Point mutations in a nanobody designed against Cu-Zn superoxide dismutase

The target is superoxide dismutase [Cu-Zn] from Owenia fusiformis.

Target sequence: MKLFSFLAFVNVVSGQFECPVDIDGVPIDGNYPHETDCARYYNCWLGDPVEWSCEGGLWFDSWSMSCVNPIESDCKEEEFNFAYCDIVSNDPNEGQQIFGGLQFRQNKTGGVSDIYVQLRGFDPNDGELLHGMHVHTEGSIEGGCAATGGHFNPMSSNHGSPASDERHVGDLGNIEEDTTGSVSMVIVDDMISLLPVNPNYIIGRAIVVHATYDDYGLGNGTSLINGNAGARLACCVIMADDF

Starting nanobody, numbered sequentially along the chain: QVQLQESGGGLVMTGGSLRLSCAVSGRTSDILAVAWFRQAPGKEREFVSGMIWSFGTTYSADSVKDRFTISRDKTKNTVYLQMNSLKPEDTAVYYCAAFGEKTSGRISDEENYDYWGQGTQVTVSS

Modelled complex:
Amino acid sequence: MKLFSFLAFVNVVSGQFECPVDIDGVPIDGNYPHETDCARYYNCWLGDPVEWSCEGGLWFDSWSMSCVNPIESDCKEEEFNFAYCDIVSNDPNEGQQIFGGLQFRQNKTGGVSDIYVQLRGFDPNDGELLHGMHVHTEGSIEGGCAATGGHFNPMSSNHGSPASDERHVGDLGNIEEDTTGSVSMVIVDDMISLLPVNPNYIIGRAIVVHATYDDYGLGNGTSLINGNAGARLACCVIMADDF
Amino acid sequence: QVQLQESGGGLVMTGGSLRLSCAVSGRTSDILAVAWFRQAPGKEREFVSGMIWSFGTTYSADSVKDRFTISRDKTKNTVYLQMNSLKPEDTAVYYCAAFGEKTSGRISDEENYDYWGQGTQVTVSS
């Protein structure tokens, strides 16, 4: 028979697991599910939580208080918000034609956003292996990528790299071609968001892929405005994905 | 925090097939992608095929894209590499790897993979 923990109250600090206590405030020992990861759990001993991992692809099951095959576990997969962006070329009749798209995910509780970039059609032999990519403010691509406006910049900052304290929210840095003129990469970003309550919310805005590299605000001229990334090759409107 | 265990390697004749398995365990919510790499004797390790964890989107090296297929069984947290029409040139140690640290980078670049299995030998005989 499984012993159920009683949580008699409490205000807990957000994002911090605390071992359960009984009605008298005495810590209850045992194994408890991790908040967000089915392959992890907490061992509580005298109120002191220690995080452990299930081995061998197993998931924690709260009924047996042990690691079991995932199909037998009462744990649910993490919940994410998803978005997508189907690339169109700046001019479908002339110039370089770029194909593919982007996919986005972010935990429903927030945190970093993961961006999966799958593009093709770049010229691998033109010496331009890096391309600036940014979120632009306007989700309008009628008549080409100029309609997207400038970089998404709700904080009125200067242009920078994704790693800089000083950057546009939309400053996602550079994507990189392989030897075939394709891009297959992940961007992990801590500023953009798929959560509507976040001021950095990007659904309904645009992605723009540029002709040359983003200099991260370290160059001359317009570097602090646009990273000198050049002409707009392709763009897409970022759409919510109910997956 | 992520652990990878390959299996399914062995000896096979030219034109034959093998399926490699990679059991993925530990902190899988942080995995961005899983990929197969291979290293032939005296050569650099090279990308074979990869999969975006959440979306199942795949990307394969040109040399194998018509013959090798990466797939996933979510119920077992297992990634597979189905290798068909094998050639002697496919002889190598095959590694499963996970793109699991929160960094940006190309799926094909081995320096972006934080977790590696021990490898499994595939030998294709004439």

Every structure and binding effect described here is predicted by computation, and none has been measured.

The first mutant, T57V in CDR2, scores far below the starting design. The nanobody's T57 hydrogen-bonds to target Q103, whereas the mutant cannot be placed on the target with confidence. Valine has nearly the shape of threonine but lacks its hydroxyl, which suggests that this position favors a polar group.

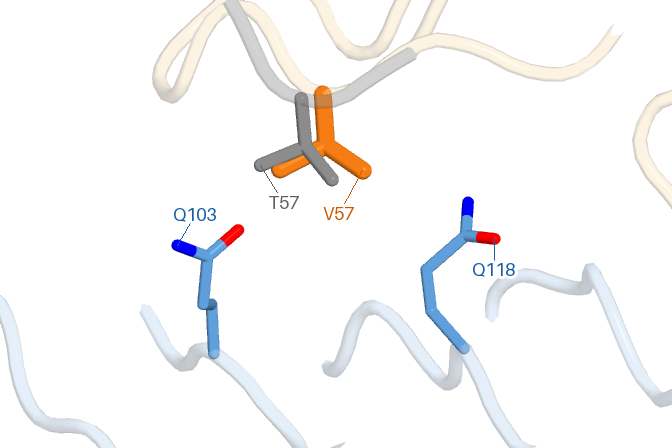
T57V beside target Q103 and Q118, with the old side chain in gray, the new one in orange and the target's residues in blue. In every panel, a dashed line is a polar contact in that particular model; some don't hold up in repeat predictions, and the text doesn't count them.

R106Y, in CDR3, is predicted to be severely damaging. In the parent, the best design so far, R106 lies against target E176 and M185, forms a salt bridge with E176 and hydrogen-bonds to the backbone of E177. The mutant yields no reliable complex. A rigid aromatic ring may fit poorly where the flexible arginine lies.

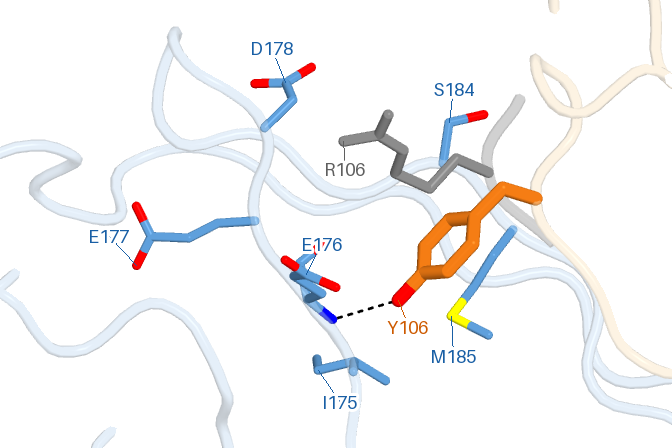
R106Y with target E176, E177 and M185.

With L32F in CDR1, predicted binding is greatly reduced. The parent's L32 rests against target D114 and V186, and phenylalanine leaves the binding mode unresolved. The space may be too tight for a ring.

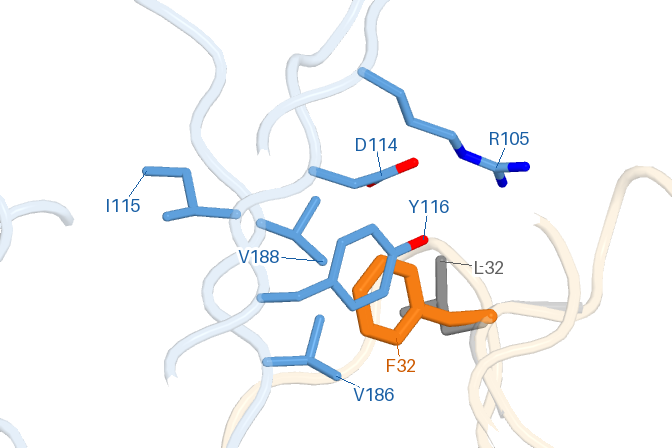
L32F laid onto the parent's pose, with target D114, Y116 and V186.

Y59Q, in CDR2, comes out ahead in the prediction. The tyrosine hydrogen-bonds to target D178 and touches S184. Glutamine keeps the S184 contact and moves the hydrogen bond to that residue, while the nanobody's R27 gains a salt bridge with target E78. A slimmer, flexible amide plausibly suits this polar patch better. Y59Q becomes the parent.

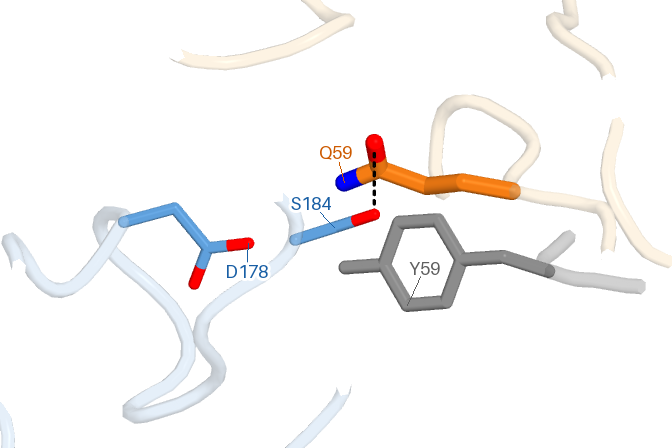
Y59Q with target D178 and S184.

The double mutant S54F/S104G scores below this parent. In CDR2, S54 hydrogen-bonds to target R105, whereas F54 leans on R105 and F80. In CDR3, S104 contacts target I187 and hydrogen-bonds to the backbone of V188, but glycine only grazes V186 and V188. The nanobody shifts, its K102 leaving target V112 as its F55 and Q59 reach target F243 and D178. Either the added bulk or the looser CDR3 could be responsible.

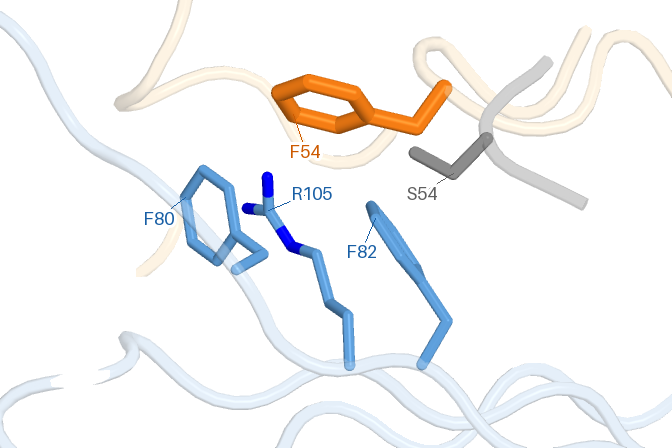
S54F with target F80, F82 and R105.

R27P/F55H is predicted to be strongly deleterious. The parent's R27, in CDR1, touches target T36 and pairs with E78, and its F55, in CDR2, sits against target F82, Q103 and F104. No dependable pose emerges for the mutant. Proline removes a charge and constrains the loop, and histidine brings polarity to a largely aromatic patch, but their effects cannot be separated.

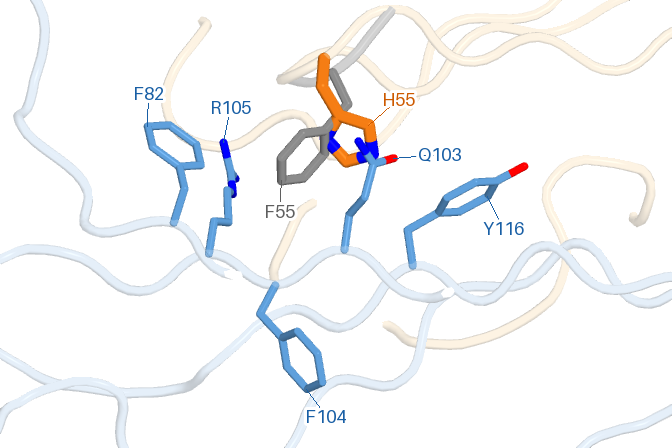
F55H laid onto the parent's pose, with target F82, Q103 and F104.

Predicted binding is improved by I52W in CDR2. Isoleucine contacts only target Y116, whereas tryptophan also covers S184, M185 and V186 and hydrogen-bonds to S184. The broad indole, with its NH donor, appears to fill space over the target's strands. Elsewhere, the nanobody's F55 reaches target F243 and its Q59 bonds to D178. The gain comes despite loss of the R27 salt bridge, loss of the nanobody's I107 packing against target S184, and its D109 approaching the like-charged target E176. The parent now carries I52W/Y59Q.

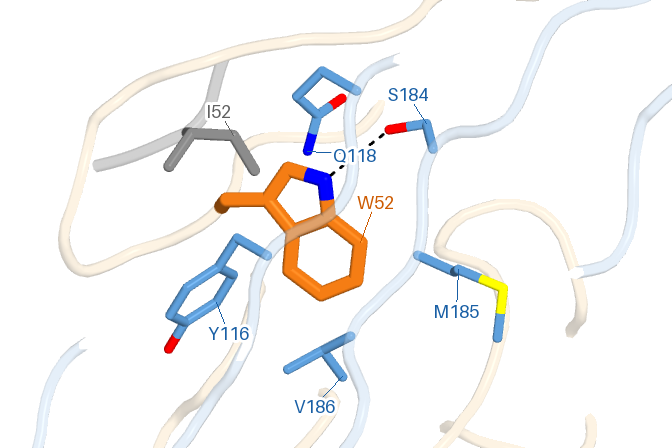
I52W with target Y116, S184, M185 and V186.

L32I/W52I falls far behind in the prediction. The parent's L32 only brushes the target, and I32 settles against target V186, but reverting position 52 shrinks its contacts to target Y116 alone. The pose moves, and although the nanobody's T57 meets target Q118, its F55 loses F243 and its Q59 loses its D178 bond and S184 packing. Removal of the indole is the likely cause, though this pair does not isolate it.

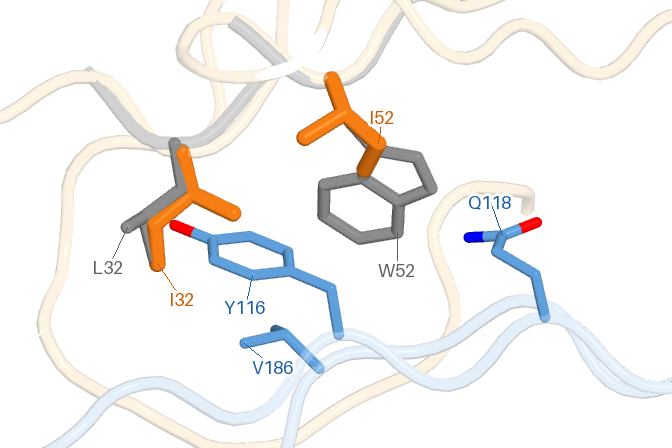
L32I/W52I with target Y116, Q118 and V186, the parent laid onto the new pose.

T57S/K102R leaves predicted binding essentially unchanged. By now T57 only skims target Q103 and Q118, and serine, which keeps the hydroxyl, lies against Q118. In CDR3, K102 contacts target V112 and V188. Arginine keeps V112 and adds a salt bridge to target D114, yet remains close to the positive target R105, which may offset the gain. Neither mutation is retained.

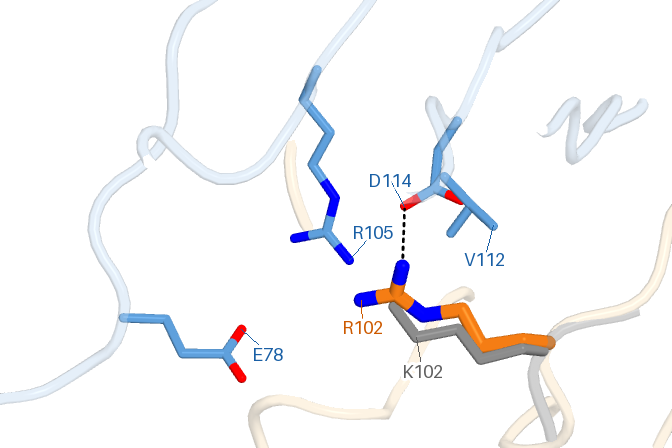
K102R with target R105, V112 and D114, the parent laid onto the new pose.

F55L alone is predicted to be deleterious. The nanobody's F55 spans target F82, Q103, Y116 and F243, while leucine keeps only Q103 and Y116. As the pose adjusts, the nanobody's T57 gains a hydrogen bond to target Q118 and its S29 leaves E78. Hydrophobicity alone seems insufficient here, since reaching the target's phenylalanines apparently takes a broad ring.

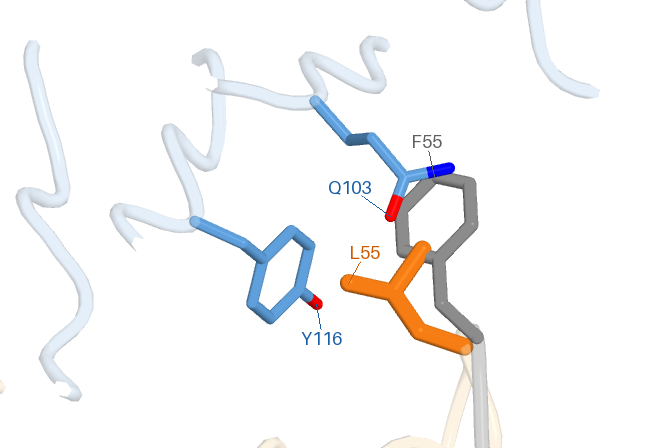
F55L with target Q103 and Y116, the parent laid onto the new pose.

The pair K102R/R106P is predicted to be neutral. R102 again forms a salt bridge with target D114. Proline gives up the salt bridge and hydrogen bond of R106 and makes only glancing contact with target E176, S184 and M185, while the nanobody's D109 no longer lies close to E176. Gains and losses may cancel. The R106 salt bridge thus looks dispensable in this setting, so the earlier R106Y result may owe more to bulk than to lost charge. The parent stays the same.

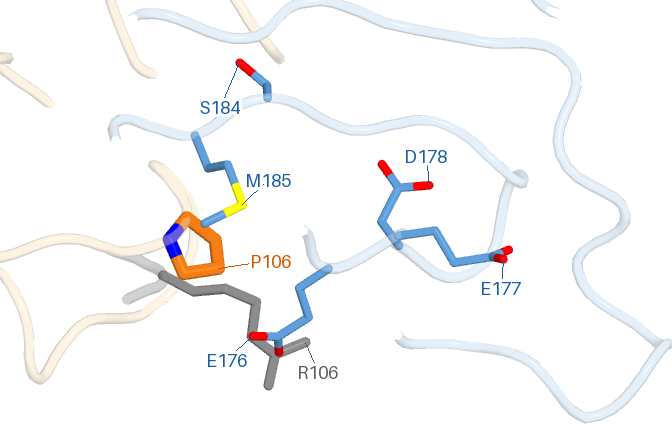
R106P with target E176, E177, S184 and M185.

S54V/G105A is predicted to be advantageous. Valine replaces the serine's hydrogen bond to target R105 with packing against that residue. In CDR3, alanine keeps the glycine's backbone hydrogen bond to target V186 and may stiffen the loop. The nanobody repositions, bringing its F55 onto target F104 and R105 and its T57 onto Q118, while its S29 leaves E78 and its S104 loses the bond to V188. Closer packing around F55 may explain the gain, but neither mutation can be credited alone. Both join the parent.

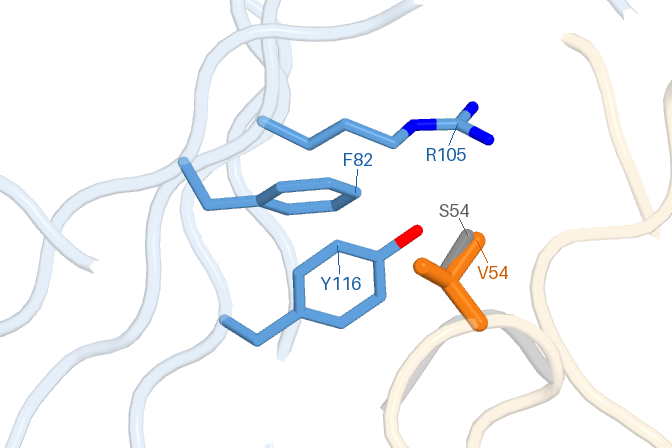
S54V with target F82, R105 and Y116, the parent laid onto the new pose.

The single reversion W52I scores far below the new parent. Isoleucine again keeps target Y116 but abandons S184, M185 and V186. The nanobody's L32 now reaches V186, but its F55 loses target F104 and R105. This isolates the contribution of the tryptophan, which seems both to make its own contacts and to help seat F55.

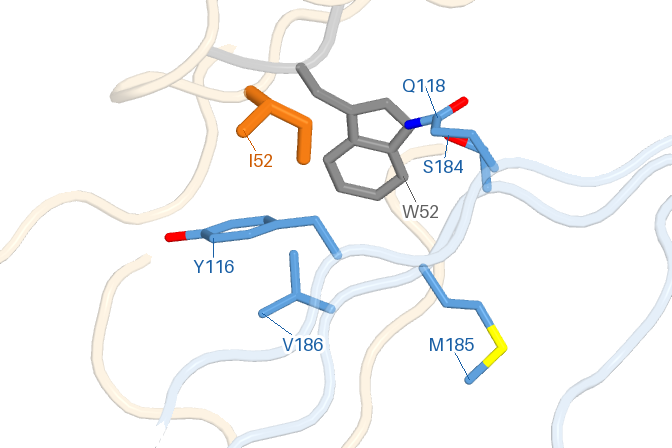
W52I with target Y116, S184, M185 and V186.

For L32I/F55M, predicted binding is sharply reduced. Both leucine and isoleucine at position 32 make only faint contact with the target. Methionine retains target F82, Q103 and Y116 but loses F104, R105 and F243, and the shifted pose takes the nanobody's T57 off target Q118. This agrees with a preference for phenylalanine at position 55, although L32I may share the cost.

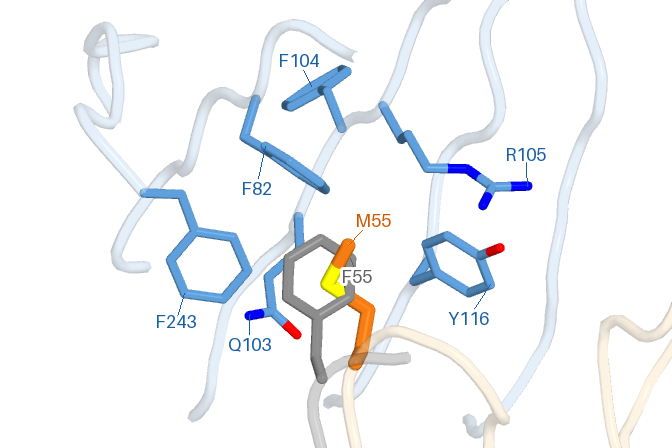
F55M with target F82, Q103, F104, R105, Y116 and F243.

T57H is predicted to be tolerated, with no clear gain. Threonine lies against target Q118, and histidine adds packing and a hydrogen bond to Q103. The nanobody's D30 also comes near the like-charged target E78, possibly cancelling the benefit. The mutation is not kept.

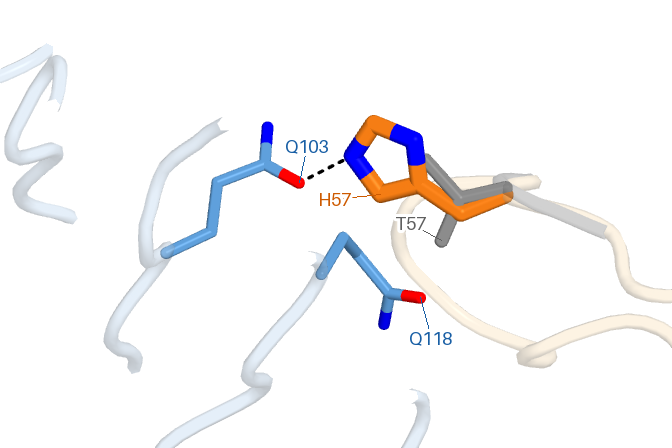
T57H with target Q103 and Q118, the parent laid onto the new pose.

The best design overall carries I52W/S54V/Y59Q/G105A. It scores far above the starting nanobody, and its interface is predicted with confidence.

Final sequence: QVQLQESGGGLVMTGGSLRLSCAVSGRTSDILAVAWFRQAPGKEREFVSGMWWVFGTTQSADSVKDRFTISRDKTKNTVYLQMNSLKPEDTAVYYCAAFGEKTSARISDEENYDYWGQGTQVTVSS

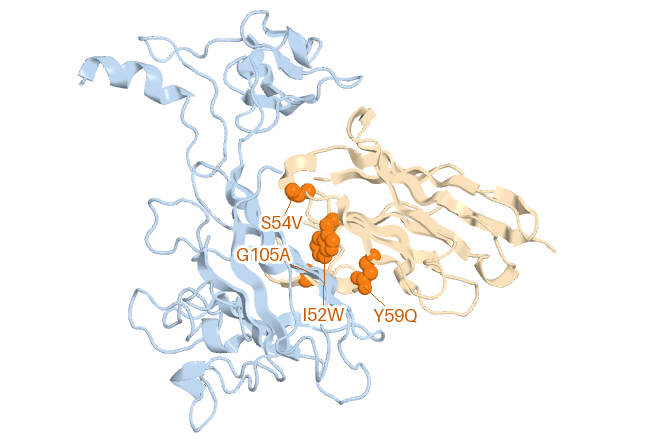
The final complex, with the target in pale blue, the nanobody in pale orange and the side chains that differ from the start as orange spheres.

The predictions favor a binder that presents two aromatic side chains from CDR2: tryptophan at position 52, over target Y116 and S184 to V186, and phenylalanine at 55, against the patch around target F82, F104 and F243. Around them, they favor glutamine at 59 for target D178 and S184, and a polar residue at 57 near target Q103 and Q118. Valine at 54 and alanine at 105 are favored as a pair. CDR3 runs along the target strand, with T103, A105 and I107 making backbone hydrogen bonds to target V188, V186 and S184, an arrangement that seems worth preserving. Salt bridges appear secondary, since those from positions 27 and 106 can be lost and one added from 102 brings no clear benefit. The changes to avoid are smaller or nonaromatic residues at 52 and 55, valine at 57, and bulky aromatic rings at 32 and 106.